Researcher: The binder covers a largely helical face of a carrier domain-containing protein from Pseudomonas, where hydrophobic side chains lie among acidic ones. It is a 94-residue minibinder.

Target: MNDIILRLIEEAMEADENTLSLGQPLDWDSVAVITFMALVDERLNKAVSADRLNKCETVDEVVELIAA

Starting binder: SPKTLREVIRKFRRAARKFQREGKNNPKAFREFIEELAEAIKEALEEMSEEEDPKIRRLIKIMLYGFQAEFPEAAEELQELIDLIDEEEKKKNQ

The two are predicted to dock like this:
């Protein structure tokens, strides 16, 4: 689960695979957030709000939000 | 297919990135943004299977609603695309 979510964050940010770490600060913009919401719906069948994603400051906070 | 969903995501992201770079005060960039989204939607709806239909339509609307919030100057045109998807889905279910 956590590895899948990491890959989706990387895909949304257009980052190379296996480049993000859990404690790493998030550096993504609104287009990446919107893309991630679509990827999570497509791959995991989960709805996630931009408001909650925008409150996340680190990669692991996004992972925890999706895994909950 | 998963390929169809990923192509929609890729094309929508590319169109949004291009629109961001070209500037929201550029009427040509504005028109191209809406046209690129519409073409990507048309291609996806032509390629999808009937089993994929509800998921593809939902995914497209997730991104269009996100773009409405990010690009409020395009909100009316983006709403027209959303409405077309809803109307086409409604007719298909008749």
């Amino acid at each position: 689960m956590n590895d899948i979510i990491l890959r989706l964050i990387e895909e949304a940010m257009e980052a190379d695979e296996n480049t993000l770490s859990l404690g790493q600060p998030l550096d993504w913009d609104s287009v990446a957030v919107i893309t991630f919401m679509a990827l999570v719906d497509e791959r995991l069948n989960k709805a996630v709000s931009a408001d909650r994603l925008n409150k996340c400051e680190t990669v692991d906070e996004v992972v925890e939000l999706i895994a909950a | 297919s998963p390929k169809t969903l990923r192509e929609v995501i890729r094309k929508f992201r590319r169109a949004a990135r291009k629109f961001q770079r070209e500037g929201k005060n550029n009427p040509k960039a504005f028109r191209e943004f809406i046209e690129e989204l519409a073409e990507a939607i048309k291609e996806a709806l032509e390629e999808m299977s009937e089993e994929e239909d509800p998921k593809i339509r939902r995914l497209i609307k997730i991104m269009l609603y996100g773009f409405q919030a990010e690009f409020p100057e395009a909100a009316e045109e983006l709403q027209e695309l959303i409405d077309l998807i809803d109307e086409e889905e409604k007719k298909k279910n008749q």

How do they meet?

Modeller: Every structure and outcome here is computed, not measured. The binder's first and third helices cover the target's Val31, Ile34, Met37, Ala38 and Leu39. Around this patch, binder arginines and a lysine reach the target's Glu11, Glu14, Asp29, Asp41 and Glu42. Each mutant is compared with the baseline, the best design so far.

Researcher: What happens with Arg17His and Met63Ala?

Modeller: The mutant scores far below the baseline. In the first helix, Arg17 forms salt bridges with the target's Glu14 and Asp29 and touches its Val31; in the third, Met63 covers the target's Ile34 and Ala38. Shortening both plausibly costs charge pairing and packing, but no reliable pose emerges to check this.

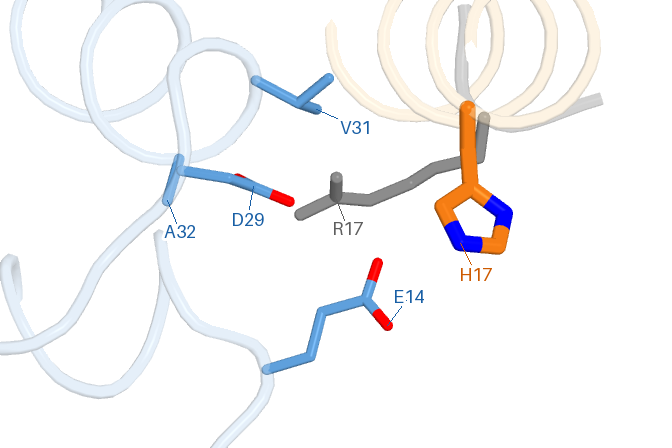
Arg17His near the target's Glu14, Asp29 and Val31, with the old side chain gray, the new one orange and target residues blue. Dashes in these pictures mark polar contacts in a single prediction; the text follows the consensus of the predictions, so the two can differ.

Researcher: And Arg17Leu with Phe67Leu?

Modeller: They are predicted to weaken binding greatly. Leu17 still touches the target's Val31 but cannot pair with the acids, while Leu67, in the third helix, only grazes the Ile34 that phenylalanine rests against. The binder's Arg13 picks up the target's Asp29 but loses its hydrogen bond to the Glu11 backbone.

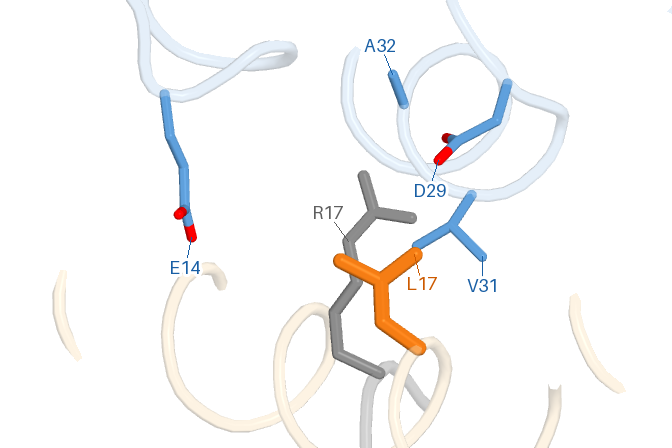
Arg17Leu beside the target's Glu14, Asp29 and Val31.

Researcher: What about Arg6Leu, in the first helix?

Modeller: It scores about level with the baseline. Arg6 sits near the target's like-charged Arg43; leucine removes that charge and leans on the target's Glu42. Other contacts shift without net benefit, so the baseline stays.

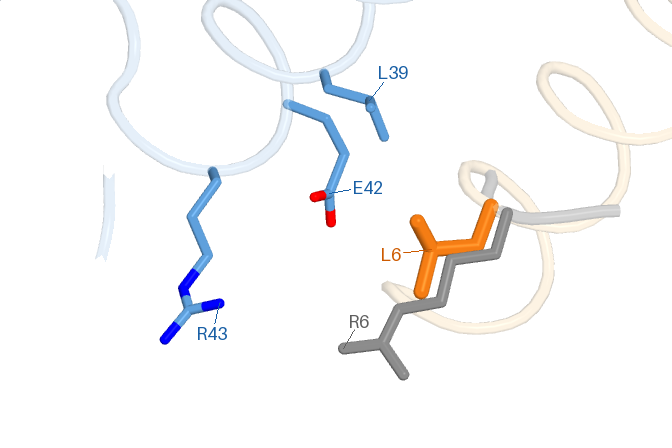
Arg6Leu with the target's Leu39, Glu42 and Arg43.

Researcher: How does Arg17Phe fare?

Modeller: This edit is predicted to impair binding severely. The ring keeps contact with the target's Val31, but the salt bridges to Glu14 and Asp29 disappear, and the binder's Lys55 also loses hydrogen bonds. With only one edit involved, I infer that hydrophobic contact cannot replace a polar partner for these acids.

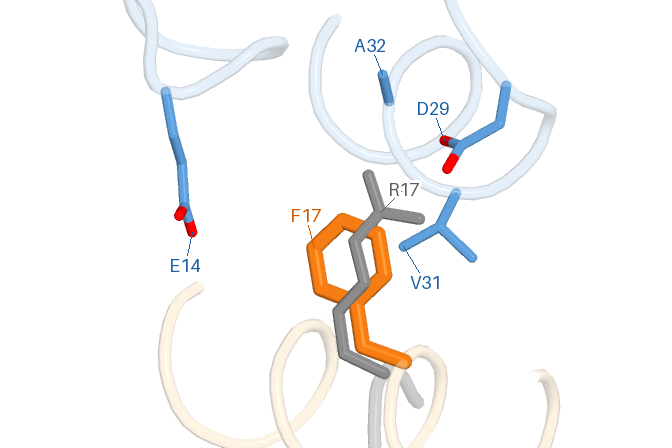
Arg17Phe near the target's Glu14, Asp29 and Val31.

Researcher: Suppose we combine Arg6Asp, Arg13Met, Lys55Glu and Phe67His?

Modeller: That mutant scores below the baseline. Asp6 pairs with the target's Arg43 but approaches its like-charged Glu42. Met13 touches the target's Glu14 and Thr35, without arginine's hydrogen bond to Glu11. In the third helix, Glu55 gives up lysine's hydrogen bonds to the target's Asn45 and the backbone of Asp41 and Glu42. His67 still meets Ile34. The lost bonds and added negative charge may outweigh the new pairing.

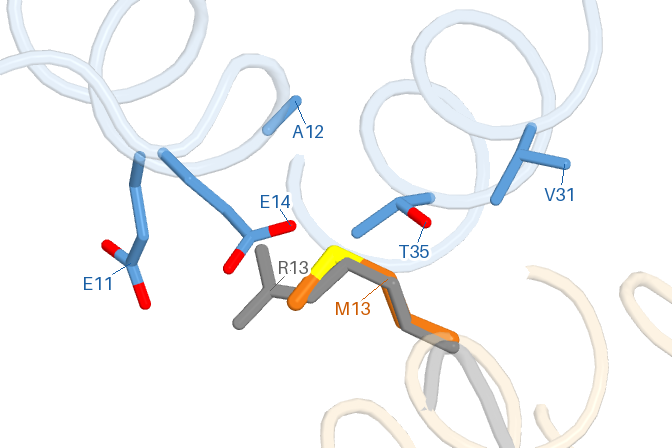
Arg13Met among the target's Glu11, Glu14 and Thr35.

Researcher: What do Ile9Phe, Arg13Trp, Arg17Lys and Leu59Asp do?

Modeller: Predicted binding weakens sharply, and the binder has no dependable placement. In the baseline, Ile9 of the first helix lies on the target's Ala38 and Leu39, and Leu59 of the third on its Ala38 and Glu42. Bulky rings may crowd the interface, and aspartate brings charge to a packing site beside acids. Lysine's own effect cannot be separated.

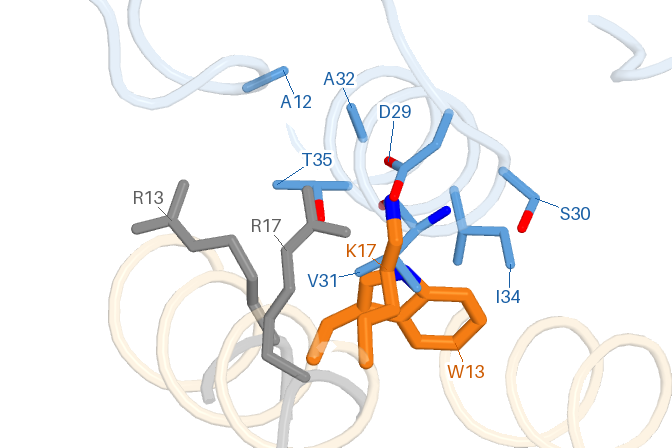
Arg13Trp and Arg17Lys laid onto the baseline's pose, near the target's Asp29, Val31 and Thr35.

Researcher: And Arg6Gln alone?

Modeller: Predicted binding is essentially unchanged. Neutral glutamine only brushes the target's Glu42 and Arg43. As with leucine, removing the like charge brings no gain, suggesting that the repulsion costs little.

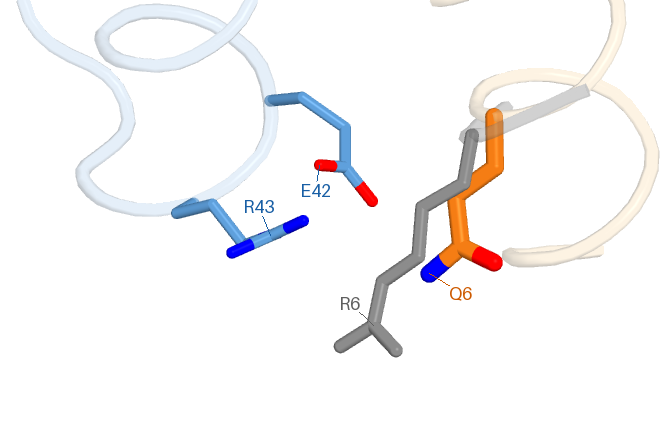
Arg6Gln beside the target's Glu42 and Arg43.

Researcher: What about Phe30Lys with Glu70Ala?

Modeller: The pair is predicted to improve binding and becomes the baseline. Binder position 30, in the second helix, makes no lasting target contact either way. Ala70, in the third helix, gives up glutamate's hydrogen bond to the target's Ser30. Meanwhile the binder's Arg6 meets the target's Leu39, Gln20 hydrogen-bonds to its Asp29, and Phe71 settles on its Val31. Shedding an acid may let the binder sit closer, though neither edit can claim the gain alone.

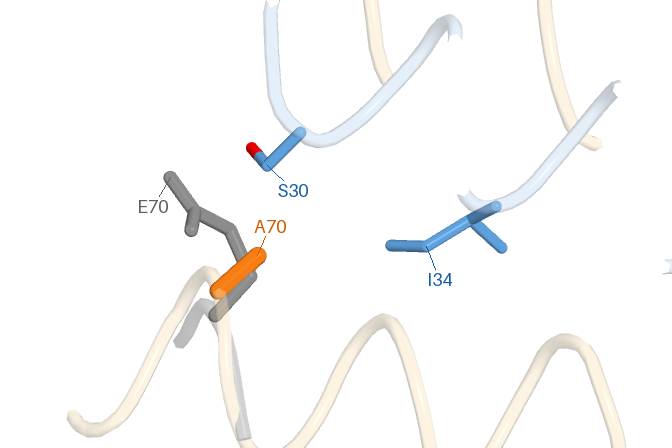
Glu70Ala with the target's Ser30 and Ile34.

Researcher: From there, what do Leu5Glu, Arg17Glu, Arg58Ser and Ala70Tyr give?

Modeller: A mutant that scores far below the baseline. In the first helix, Glu5 sits against the target's Glu42, and Glu17 trades salt bridges for a like charge near its Glu14. In the third, Ser58 loses arginine's salt bridge to the target's Asp41, while Tyr70 touches its Ser30. Turning attraction into repulsion is the likely problem.

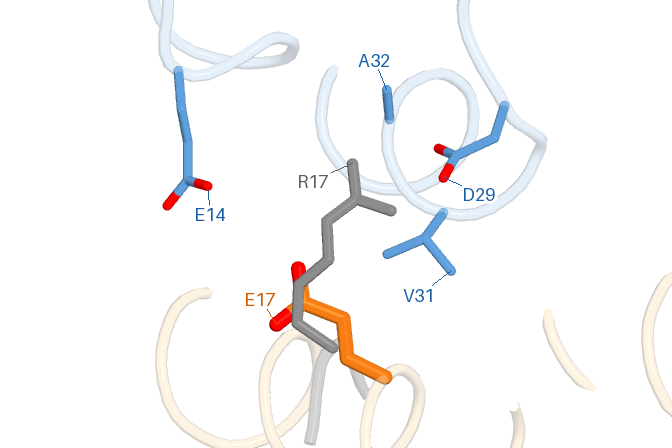
Arg17Glu near the target's Glu14, Asp29 and Val31.

Researcher: How about Arg17Met, Leu59Phe, Ile62Lys and Gly66Ala?

Modeller: Together they are predicted to impair binding heavily. No trustworthy pose results, so I can only reason from the baseline. Methionine removes Arg17's charge pairing, and lysine replaces the Ile62 that packs against the target's Met37 and Asp41. The other edits add bulk to the third helix over the target's Ala38 and Ile34.

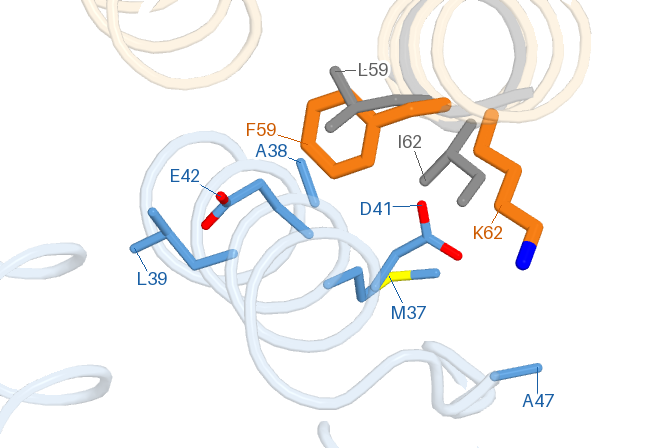
Leu59Phe and Ile62Lys laid onto the baseline's pose, around the target's Met37, Ala38, Asp41 and Glu42.

Researcher: What does Leu59Val do?

Modeller: It is predicted to strengthen binding, and is carried forward. Valine keeps contact with the target's Ala38 and touches Asp41 instead of Glu42. The binder's Ile9 now reaches the target's Glu42, Met63 reaches its Thr35, and Lys55 shifts its backbone hydrogen bond from Asp41 to Glu42. A shorter hydrophobic side chain seems to let its neighbours seat better.

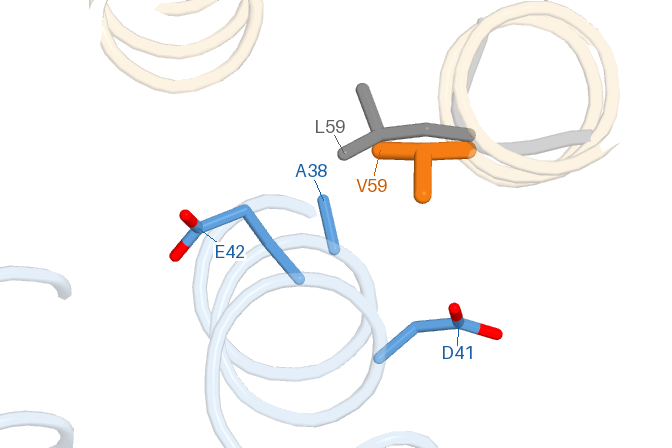
Leu59Val against the target's Ala38, Asp41 and Glu42.

Researcher: And Arg14Asp, Arg17Asn, Asp53Leu and Lys90Arg?

Modeller: This mutant scores above the baseline and replaces it. Asn17 loses the salt bridges but hydrogen-bonds to the target's Glu14 and still touches its Val31, so a neutral polar residue can apparently serve here. The binder's Arg13 gains contact with the target's Thr35. However, the binder's Asp14, previously an arginine without steady contacts, brings a like charge near the target's Glu14. Positions 53 and 90, in the third and fourth helices, stay off the interface. The contacts do not clearly explain the gain.

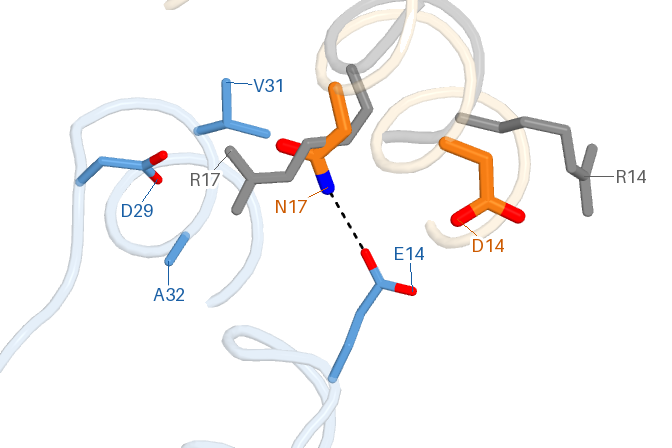
Arg17Asn and Arg14Asp near the target's Glu14, Asp29 and Val31.

Researcher: What about Ala16Val, in the first helix?

Modeller: Binding is predicted to weaken. Valine touches the target's Val31 as alanine does, but the binder's Asn17 loses that contact and Gln20 loses its hydrogen bond to the target's Asp29. The extra bulk probably holds this end of the helix away.

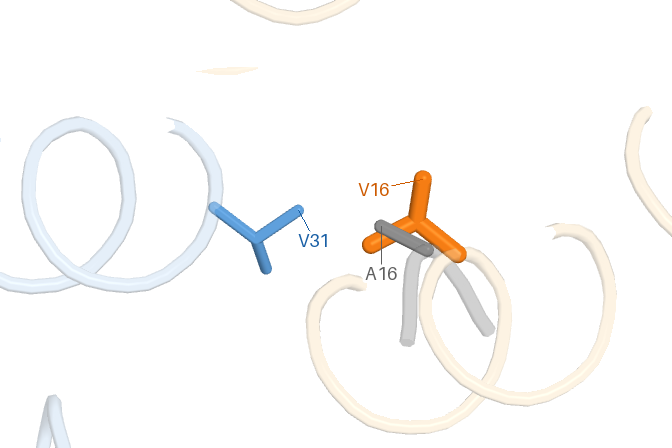
Ala16Val against the target's Val31.

Researcher: How do Arg10Lys, Arg13Tyr, Asp14His and Met63Gln fare?

Modeller: They score far below the baseline, with no convincing pose. There, Arg10 forms a salt bridge with the target's Glu11, Arg13 bonds to its backbone, and Met63 covers the target's Ile34, Thr35 and Ala38. Disturbing those bonds and making the packing site polar could outweigh removing Asp14's charge.

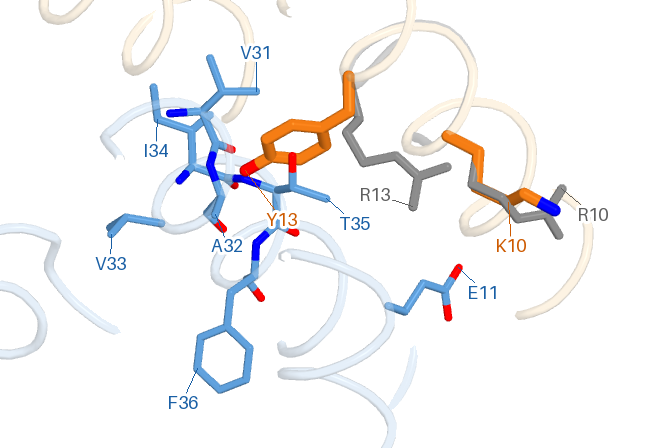
Arg13Tyr and Arg10Lys laid onto the baseline's pose, near the target's Glu11, Val31 and Thr35.

Researcher: And Ile9Val, Arg13Met, Gln20Glu and Lys55Gln?

Modeller: A large loss of binding is predicted, and the binder's position becomes uncertain. Valine shortens the side chain covering the target's Ala38, Leu39 and Glu42. Methionine cannot make Arg13's hydrogen bond, Glu20 would face the target's acidic Asp29, and Gln55 removes a positive charge beside its Glu42. Any of these could contribute.

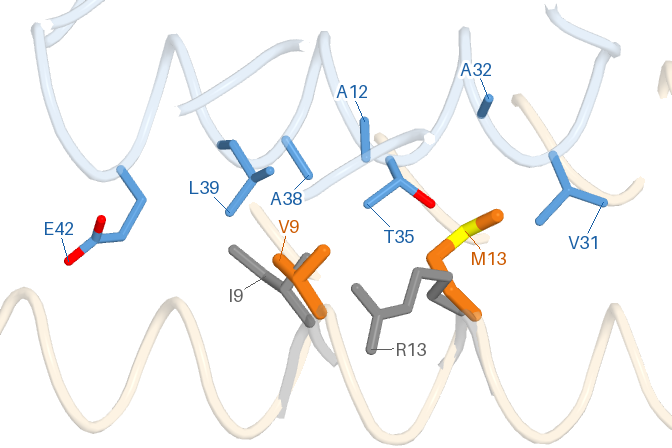
Arg13Met and Ile9Val laid onto the baseline's pose, near the target's Ala12, Thr35, Ala38 and Leu39.

Researcher: What happens with Met63Glu and Gly66Ile?

Modeller: The mutant scores far below the baseline and yields no reliable complex. Glutamate would put charge on the target's Ile34 and Ala38, where methionine packs. Gly66 only just meets that Ile34, but isoleucine may need more room than exists.

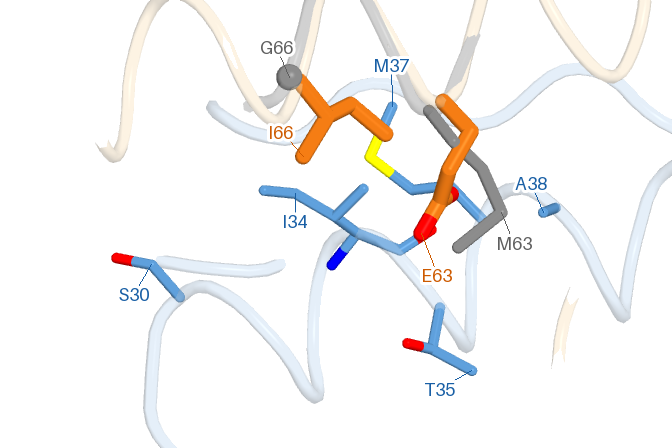
Met63Glu and Gly66Ile laid onto the baseline's pose, over the target's Ile34, Thr35 and Ala38.

Researcher: And Ile9Val with Arg13Leu?

Modeller: They are predicted to impair binding greatly, again without a credible pose. Valine presumably covers the target's Ala38 and Leu39 less fully, while leucine cannot supply arginine's hydrogen bond to the Glu11 backbone. Their separate costs are unknown.

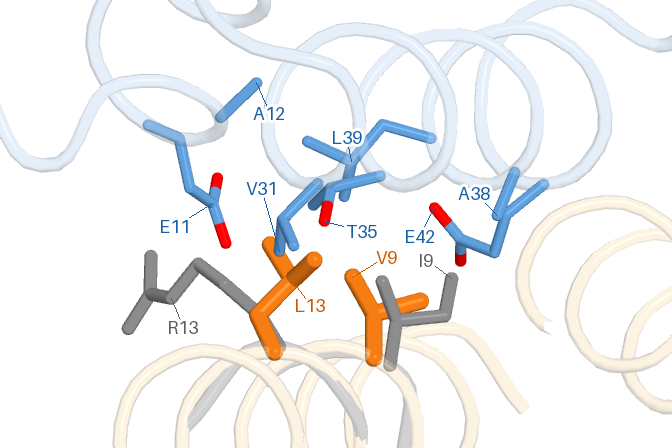
Arg13Leu and Ile9Val laid onto the baseline's pose, near the target's Glu11, Thr35, Ala38 and Leu39.

Researcher: Which design comes out best overall?

Modeller: The one carrying Arg14Asp, Arg17Asn, Phe30Lys, Asp53Leu, Leu59Val, Glu70Ala and Lys90Arg. It scores far above the start, with a confidently predicted interface.

Final binder: SPKTLREVIRKFRDAANKFQREGKNNPKAKREFIEELAEAIKEALEEMSEEELPKIRRVIKIMLYGFQAAFPEAAEELQELIDLIDEEERKKNQ

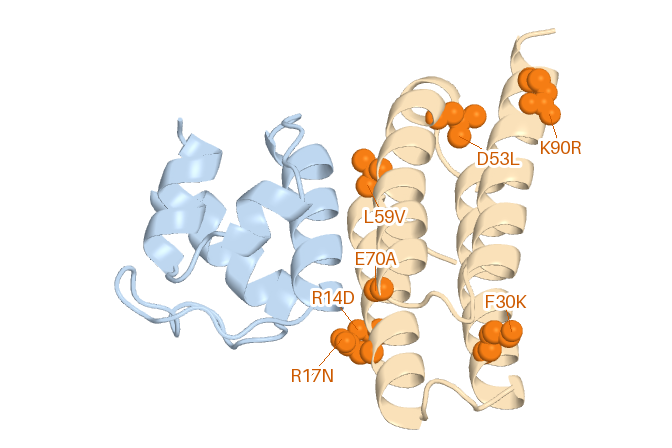
The final complex, target pale blue and binder pale orange, with side chains that differ from the start as orange spheres.

Researcher: So what does this target want from a binder?

Modeller: The predictions favor close hydrophobic packing, with the binder's Ile9, Val59, Ile62, Met63, Phe67 and Phe71 covering the target's patch from Val31 to Leu39. Smaller can be better: single edits favor valine over leucine at binder position 59 and alanine over valine at 16.

Around the patch, they favor hydrogen-bond donors and positive charges: the binder's Arg10 and Arg13 at the target's Glu11, Asn17 or Arg17 at its Glu14, Gln20 at its Asp29, Arg58 at its Asp41, and Lys55 at its Glu42 and Asn45. Binder position 6 tolerates leucine or glutamine.

They argue against a hydrophobic residue at binder position 17, charge or much added bulk at the packing positions, and most acids facing the target's own, though Asp14 is tolerated. Much of this rests on combined edits, so it is firmest at positions 16, 17 and 59, where single edits change the outcome.